Biochemist: The target is a DUF4248 domain-containing protein from Bacteroides: MKQTDYEWMLFGCHPVSDVAMAYCSCEHATSSTRAFRKLVKLYPRLYEALCRYGYTERTTTLVPLQIAAIIREWGMPGEAFLEGQKRFKEEKY

The starting binder is a nanobody: QVQLQESGGGLVQAGGSLRLSCAASGNTENLILMGWYRQAPGKEREFVAAINDTGRAYYADSVKGRFTISRDNAKNTVYLQMNSLKPEDTAVYYCASSKNPYWGQGTQVTVSS

Where do they meet?

Structural biologist: At a mostly helical site. The target offers nonpolar side chains, including L10, F11, L65 and I71, alongside charged R72 and E79. Numbering is sequential along each chain, with no antibody scheme. All structures and binding effects here are computed rather than measured, so they may be mistaken.

Biochemist: The first step is N100S in the binder's CDR3, where the asparagine has no lasting contact with the target. Does it impair binding?

Structural biologist: No, it improves predicted binding and is kept. The serine makes no lasting contact either, but binder S98 gains a backbone-to-backbone hydrogen bond with target L65, so the loop may settle more favorably.

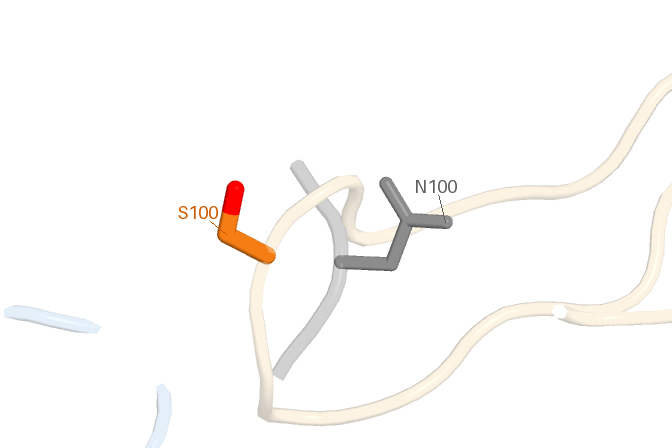
Close-up of N100S, with the old side chain gray and the new one orange; target residues, blue in other close-ups, are too distant to appear. These views use one predicted model apiece and draw its polar contacts as dashes; only those that persist from model to model count as bonds in the text.

Biochemist: Binder S97, also in CDR3, grazes target F11. Does S97D make the binder stickier?

Structural biologist: No, it is predicted to be far less sticky, with no reliable bound arrangement. A charge may be costly so near that nonpolar ring.

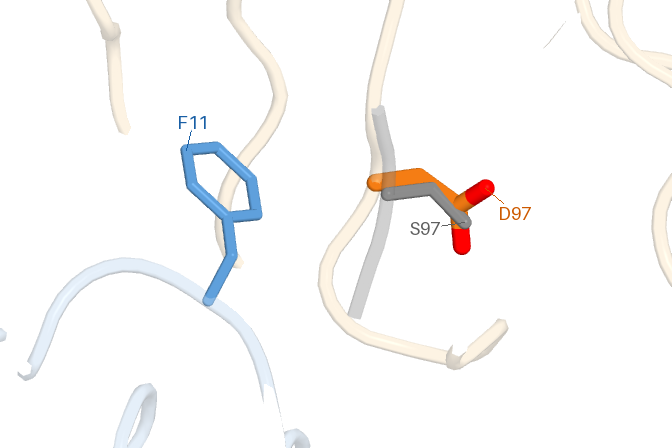
S97D beside target F11.

Biochemist: In CDR2, N52 only brushes target R72. Is N52E predicted to give the better binder?

Structural biologist: No, predicted worse. Glutamate rests against R72 without forming a salt bridge, while binder F47 loses its packing with target F11, and binder S98 with target L65. The new contact apparently fails to repay those losses.

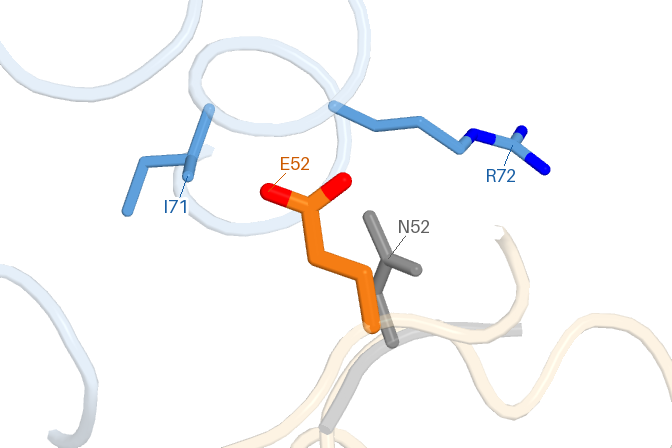
N52E with target I71 and R72.

Biochemist: Binder S98 lies against target P64 and L65 and makes that backbone hydrogen bond. Should S98K be avoided?

Structural biologist: Yes, predicted binding drops sharply, and the binder's placement becomes uncertain. A long, charged lysine probably cannot fit where the backbones approach so closely.

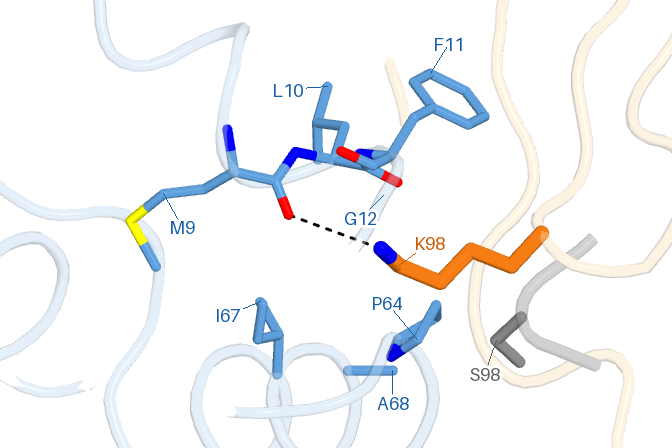
S98K among target residues including L10, F11, P64 and A68.

Biochemist: Next come L33K and Y102E together. L33 in CDR1 contacts target L10 and F11, and Y102 in CDR3 contacts target P64. Does the pair hurt binding?

Structural biologist: Yes, it hurts predicted binding badly, leaving no convincing complex. Both substitutions put charges against nonpolar surface, a plausible cause, but their effects cannot be separated.

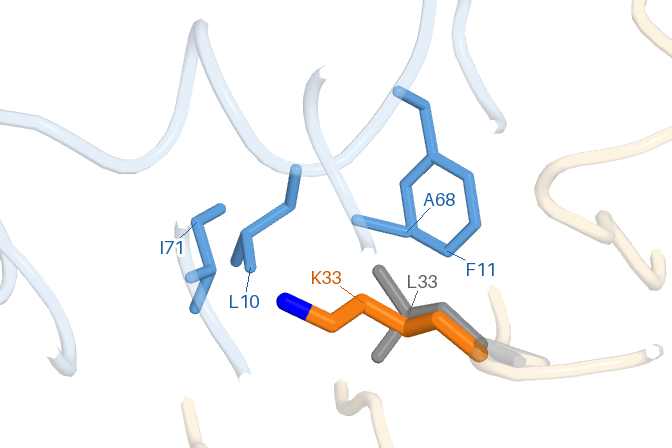
L33K overlaid on the earlier design's pose, with target L10, F11, A68 and I71.

Biochemist: I32 in CDR1 nestles among target Y53, L65, A68, A69 and R72. Does I32L enhance affinity over the best design so far?

Structural biologist: No, predicted affinity is diminished. Leucine keeps L65, A68 and A69 but loses Y53 and R72, although binder D53 gains packing against R72. With hydrophobicity so similar, the branching of isoleucine seems to matter.

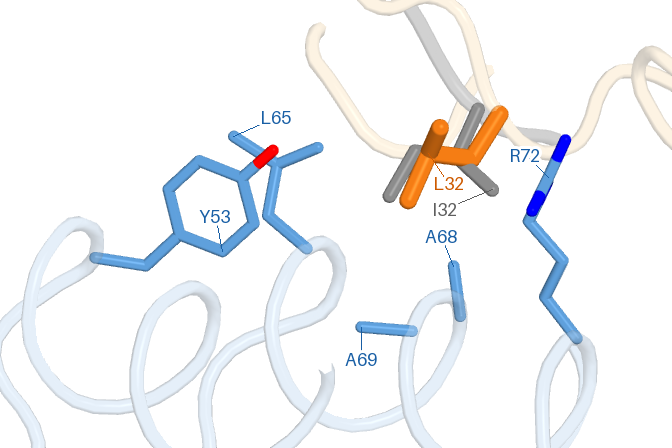
I32L with target Y53, L65, A68, A69 and R72.

Biochemist: Back to binder N52 and its glancing contact with target R72. Does N52L impair binding?

Structural biologist: No, modelled binding improves, and N52L joins N100S. Leucine lies against target I71 and R72, and binder T54 now meets R72 too. Unlike glutamate, it offers a nonpolar surface, which likely suits I71 and the hydrocarbon stem of the arginine.

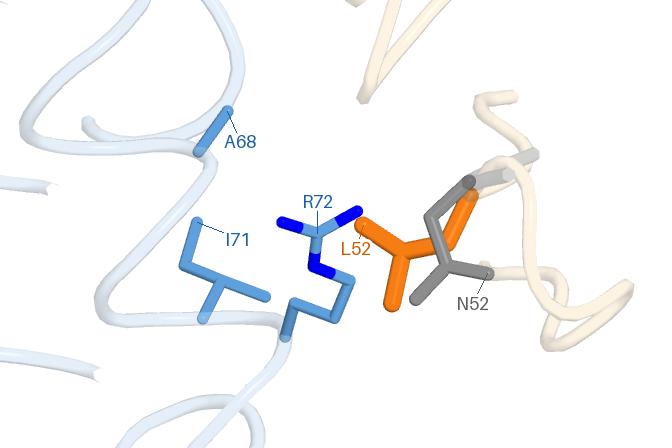
N52L with target A68, I71 and R72.

Biochemist: Binder I32 now contacts target L65, A68, A69 and R72, while D53 in CDR2 forms a salt bridge with R72. Do I32N and D53F together make the binder stickier?

Structural biologist: No, far less sticky by prediction, with no dependable pose. One substitution makes a hydrophobic contact polar, and the other removes the charge paired with R72. Either or both could be responsible.

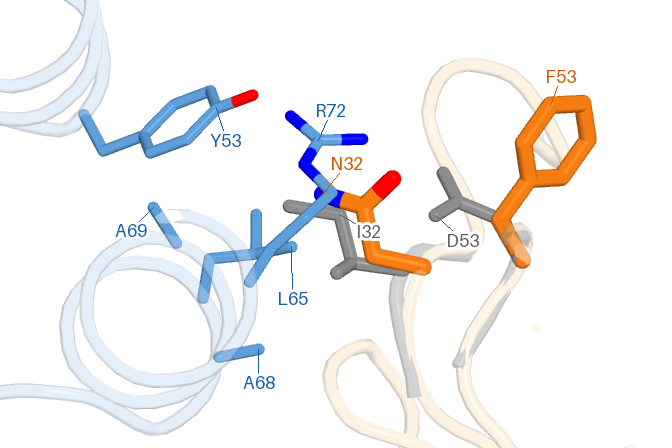
I32N and D53F overlaid on the earlier design's pose, with target Y53, L65, A68, A69 and R72.

Biochemist: T54 in CDR2 leans on target R72. Is the T54N variant the better binder?

Structural biologist: No, it is predicted comparable, so threonine stays. Asparagine only skims R72, suggesting that this contact contributes little.

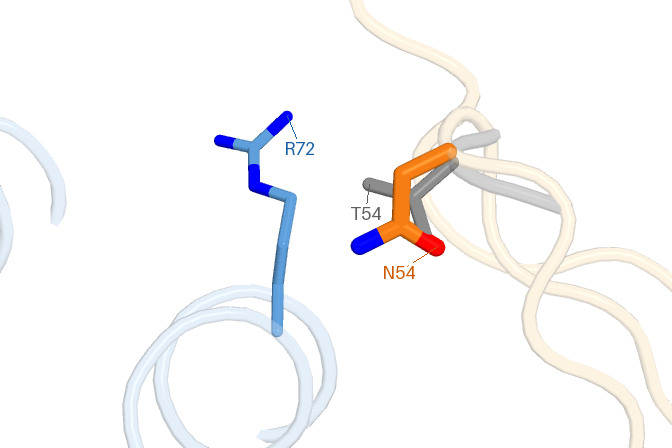
T54N beside target R72.

Biochemist: Y58 in CDR2 touches target L10, I71 and M76, and K99 in CDR3 touches target L65. Should Y58N with K99W be avoided?

Structural biologist: Yes, computed binding falls steeply, and no trustworthy complex emerges. Losing the tyrosine ring may cost packing, or tryptophan may crowd L65; this step cannot tell which.

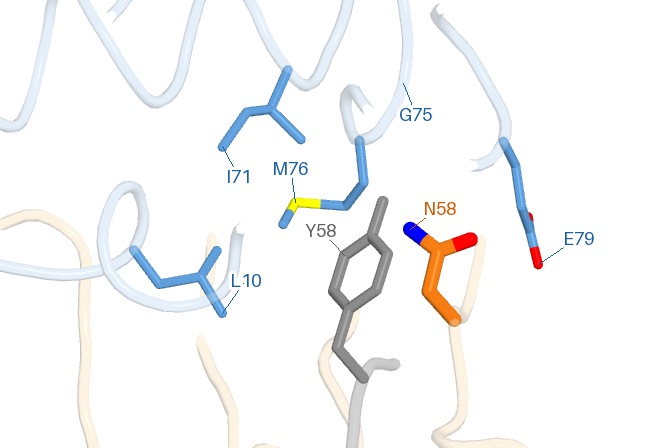
Y58N with target L10, I71, G75, M76 and E79.

Biochemist: Y58D alone replaces that same ring against target L10, I71 and M76. Does it hurt binding?

Structural biologist: Yes, predicted binding suffers greatly, and the binder cannot be placed with confidence. Aspartate is probably too short and too polar for this hydrophobic patch.

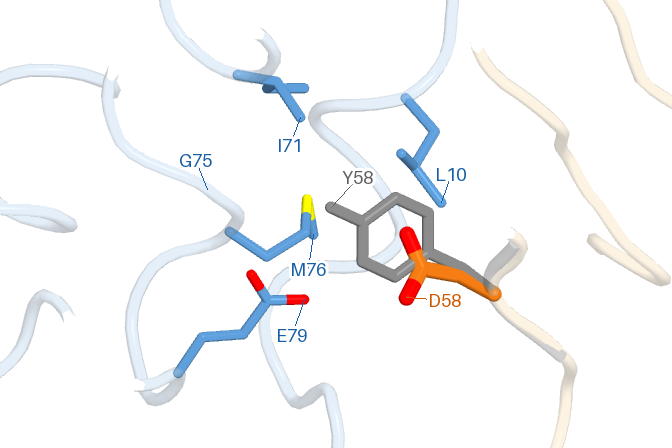
Y58D overlaid on the earlier design's pose, with target L10, I71, G75, M76 and E79.

Biochemist: A50 in CDR2 sits against target L10 and F11. Does A50P enhance affinity?

Structural biologist: No, expected affinity is diminished. Proline keeps L10 but loses F11, and binder Y58 loses L10. Its constrained backbone and missing amide hydrogen may distort the strand.

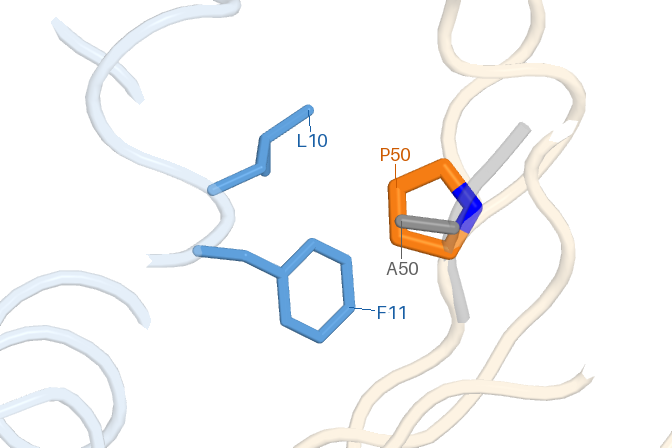
A50P with target L10 and F11.

Biochemist: Binder S97 still just brushes target F11. Does S97Y impair binding?

Structural biologist: Yes, modelled binding is impaired. Tyrosine also only grazes F11. Binder N30 gains contact with target Y53 and L65, while binder K99 loses L65. Taken with S97D, this suggests that a small, neutral residue fits here.

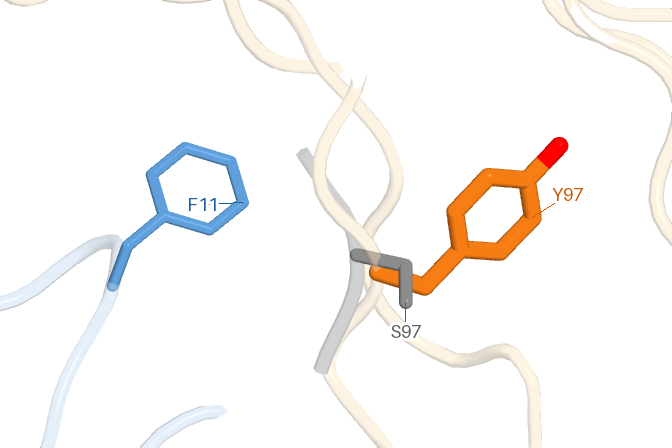
S97Y beside target F11.

Biochemist: N30 in CDR1 lightly touches target Y53 and L65, as Y59 in CDR2 does target T4 and E7. Do N30D and Y59P together make the binder stickier?

Structural biologist: Yes, predicted stickier, and both are carried forward. D30 rests against target Y53 and hydrogen-bonds to it, while P59 still only skims T4 and E7. Binder I32 regains Y53, and binder Y58 loses target L10. A carboxylate is a good partner for a tyrosine hydroxyl, which might explain the gain, but neither substitution can be credited alone.

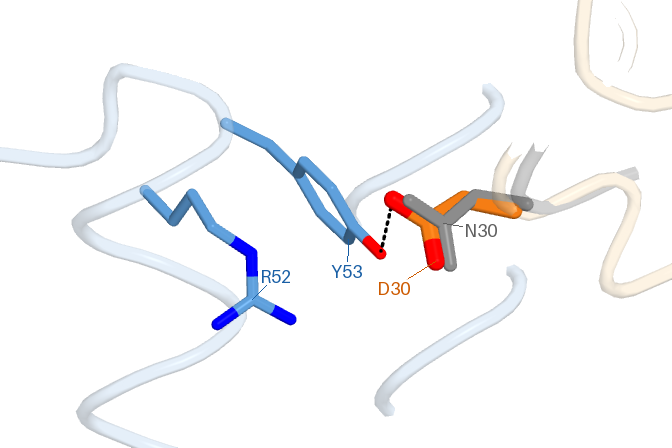
N30D with target R52 and Y53.

Biochemist: Binder Y58 now contacts target Q3, I71 and M76 and hydrogen-bonds to target E79. Is Y58D the better binder in this background?

Structural biologist: No, it is again predicted far worse, with no credible pose. Besides losing the ring, it may suffer repulsion from E79.

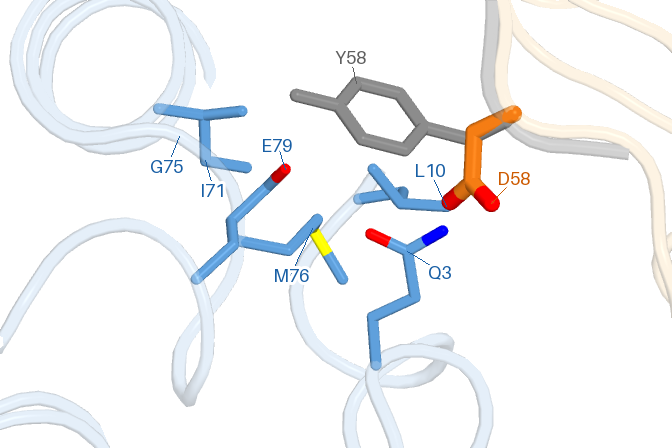
Y58D overlaid on the earlier design's pose, with target residues including Q3, I71, M76 and E79.

Biochemist: Y58P replaces the same tyrosine, with the same contacts at stake. Should it be avoided?

Structural biologist: Yes, predicted binding drops, though less than with aspartate. Proline touches target L10 and M76 but gives up Q3, I71 and the E79 hydrogen bond, and binder A50 loses L10. A small nonpolar ring seems only a partial replacement.

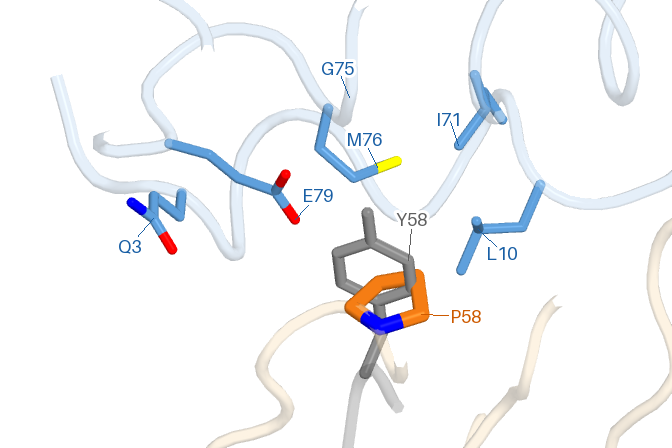
Y58P with target residues including Q3, L10, I71, M76 and E79.

Biochemist: Binder L33 rests on target L10 and F11. Does L33W hurt binding?

Structural biologist: Yes, it hurts predicted binding severely. Tryptophan contacts target L10 and A68 and hydrogen-bonds to the L10 backbone, and binder W103 reaches F11. But binder positions 33, 37 and 50 all lose F11, and A50 also loses L10. The bulky ring likely disrupts a close-fitting cluster.

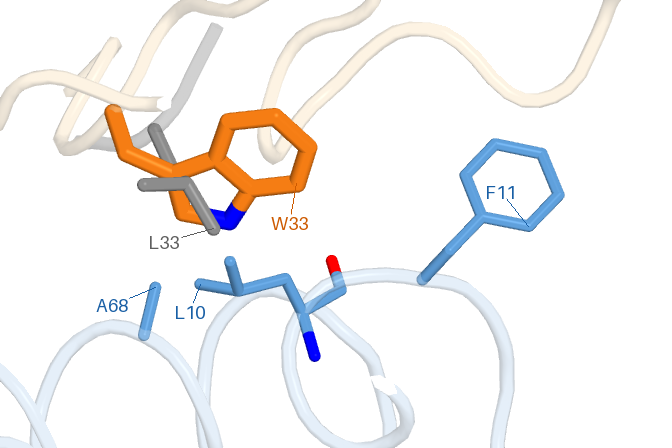
L33W with target L10, F11 and A68.

Biochemist: Which design comes out best overall?

Structural biologist: The one carrying N30D, N52L, Y59P and N100S. Its interface is confidently modelled, and it is predicted to bind far better than the start: QVQLQESGGGLVQAGGSLRLSCAASGNTEDLILMGWYRQAPGKEREFVAAILDTGRAYPADSVKGRFTISRDNAKNTVYLQMNSLKPEDTAVYYCASSKSPYWGQGTQVTVSS

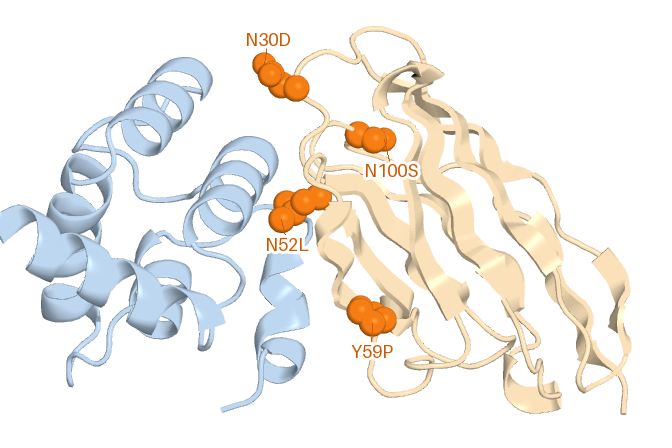
The final complex, with the target pale blue, the binder pale orange and the side chains changed by N30D, N52L, Y59P and N100S as orange spheres.

Biochemist: What does this target want from a binder?

Structural biologist: The predictions favor closely fitted nonpolar side chains. Binder L33, Y37, F47, A50 and A96 together cover the target's L10 and F11 patch. Isoleucine at binder position 32 suits the target helix from L65 to R72, leucine at 52 suits target I71 and R72, and tyrosine at 58 covers target I71 and M76 while hydrogen-bonding to E79.

Around these, the model pairs binder D30 with target Y53 through a hydrogen bond, and binder D53, R56 and D61 with target R72, E79 and K2, respectively, through salt bridges. In CDR3, serine is favored at 97, 98 and 100.

The predictions argue against acidic residues at binder positions 52, 58 and 97, extra bulk at 33, 97 and 98, proline at 50 and 58, and even the modest change to leucine at 32.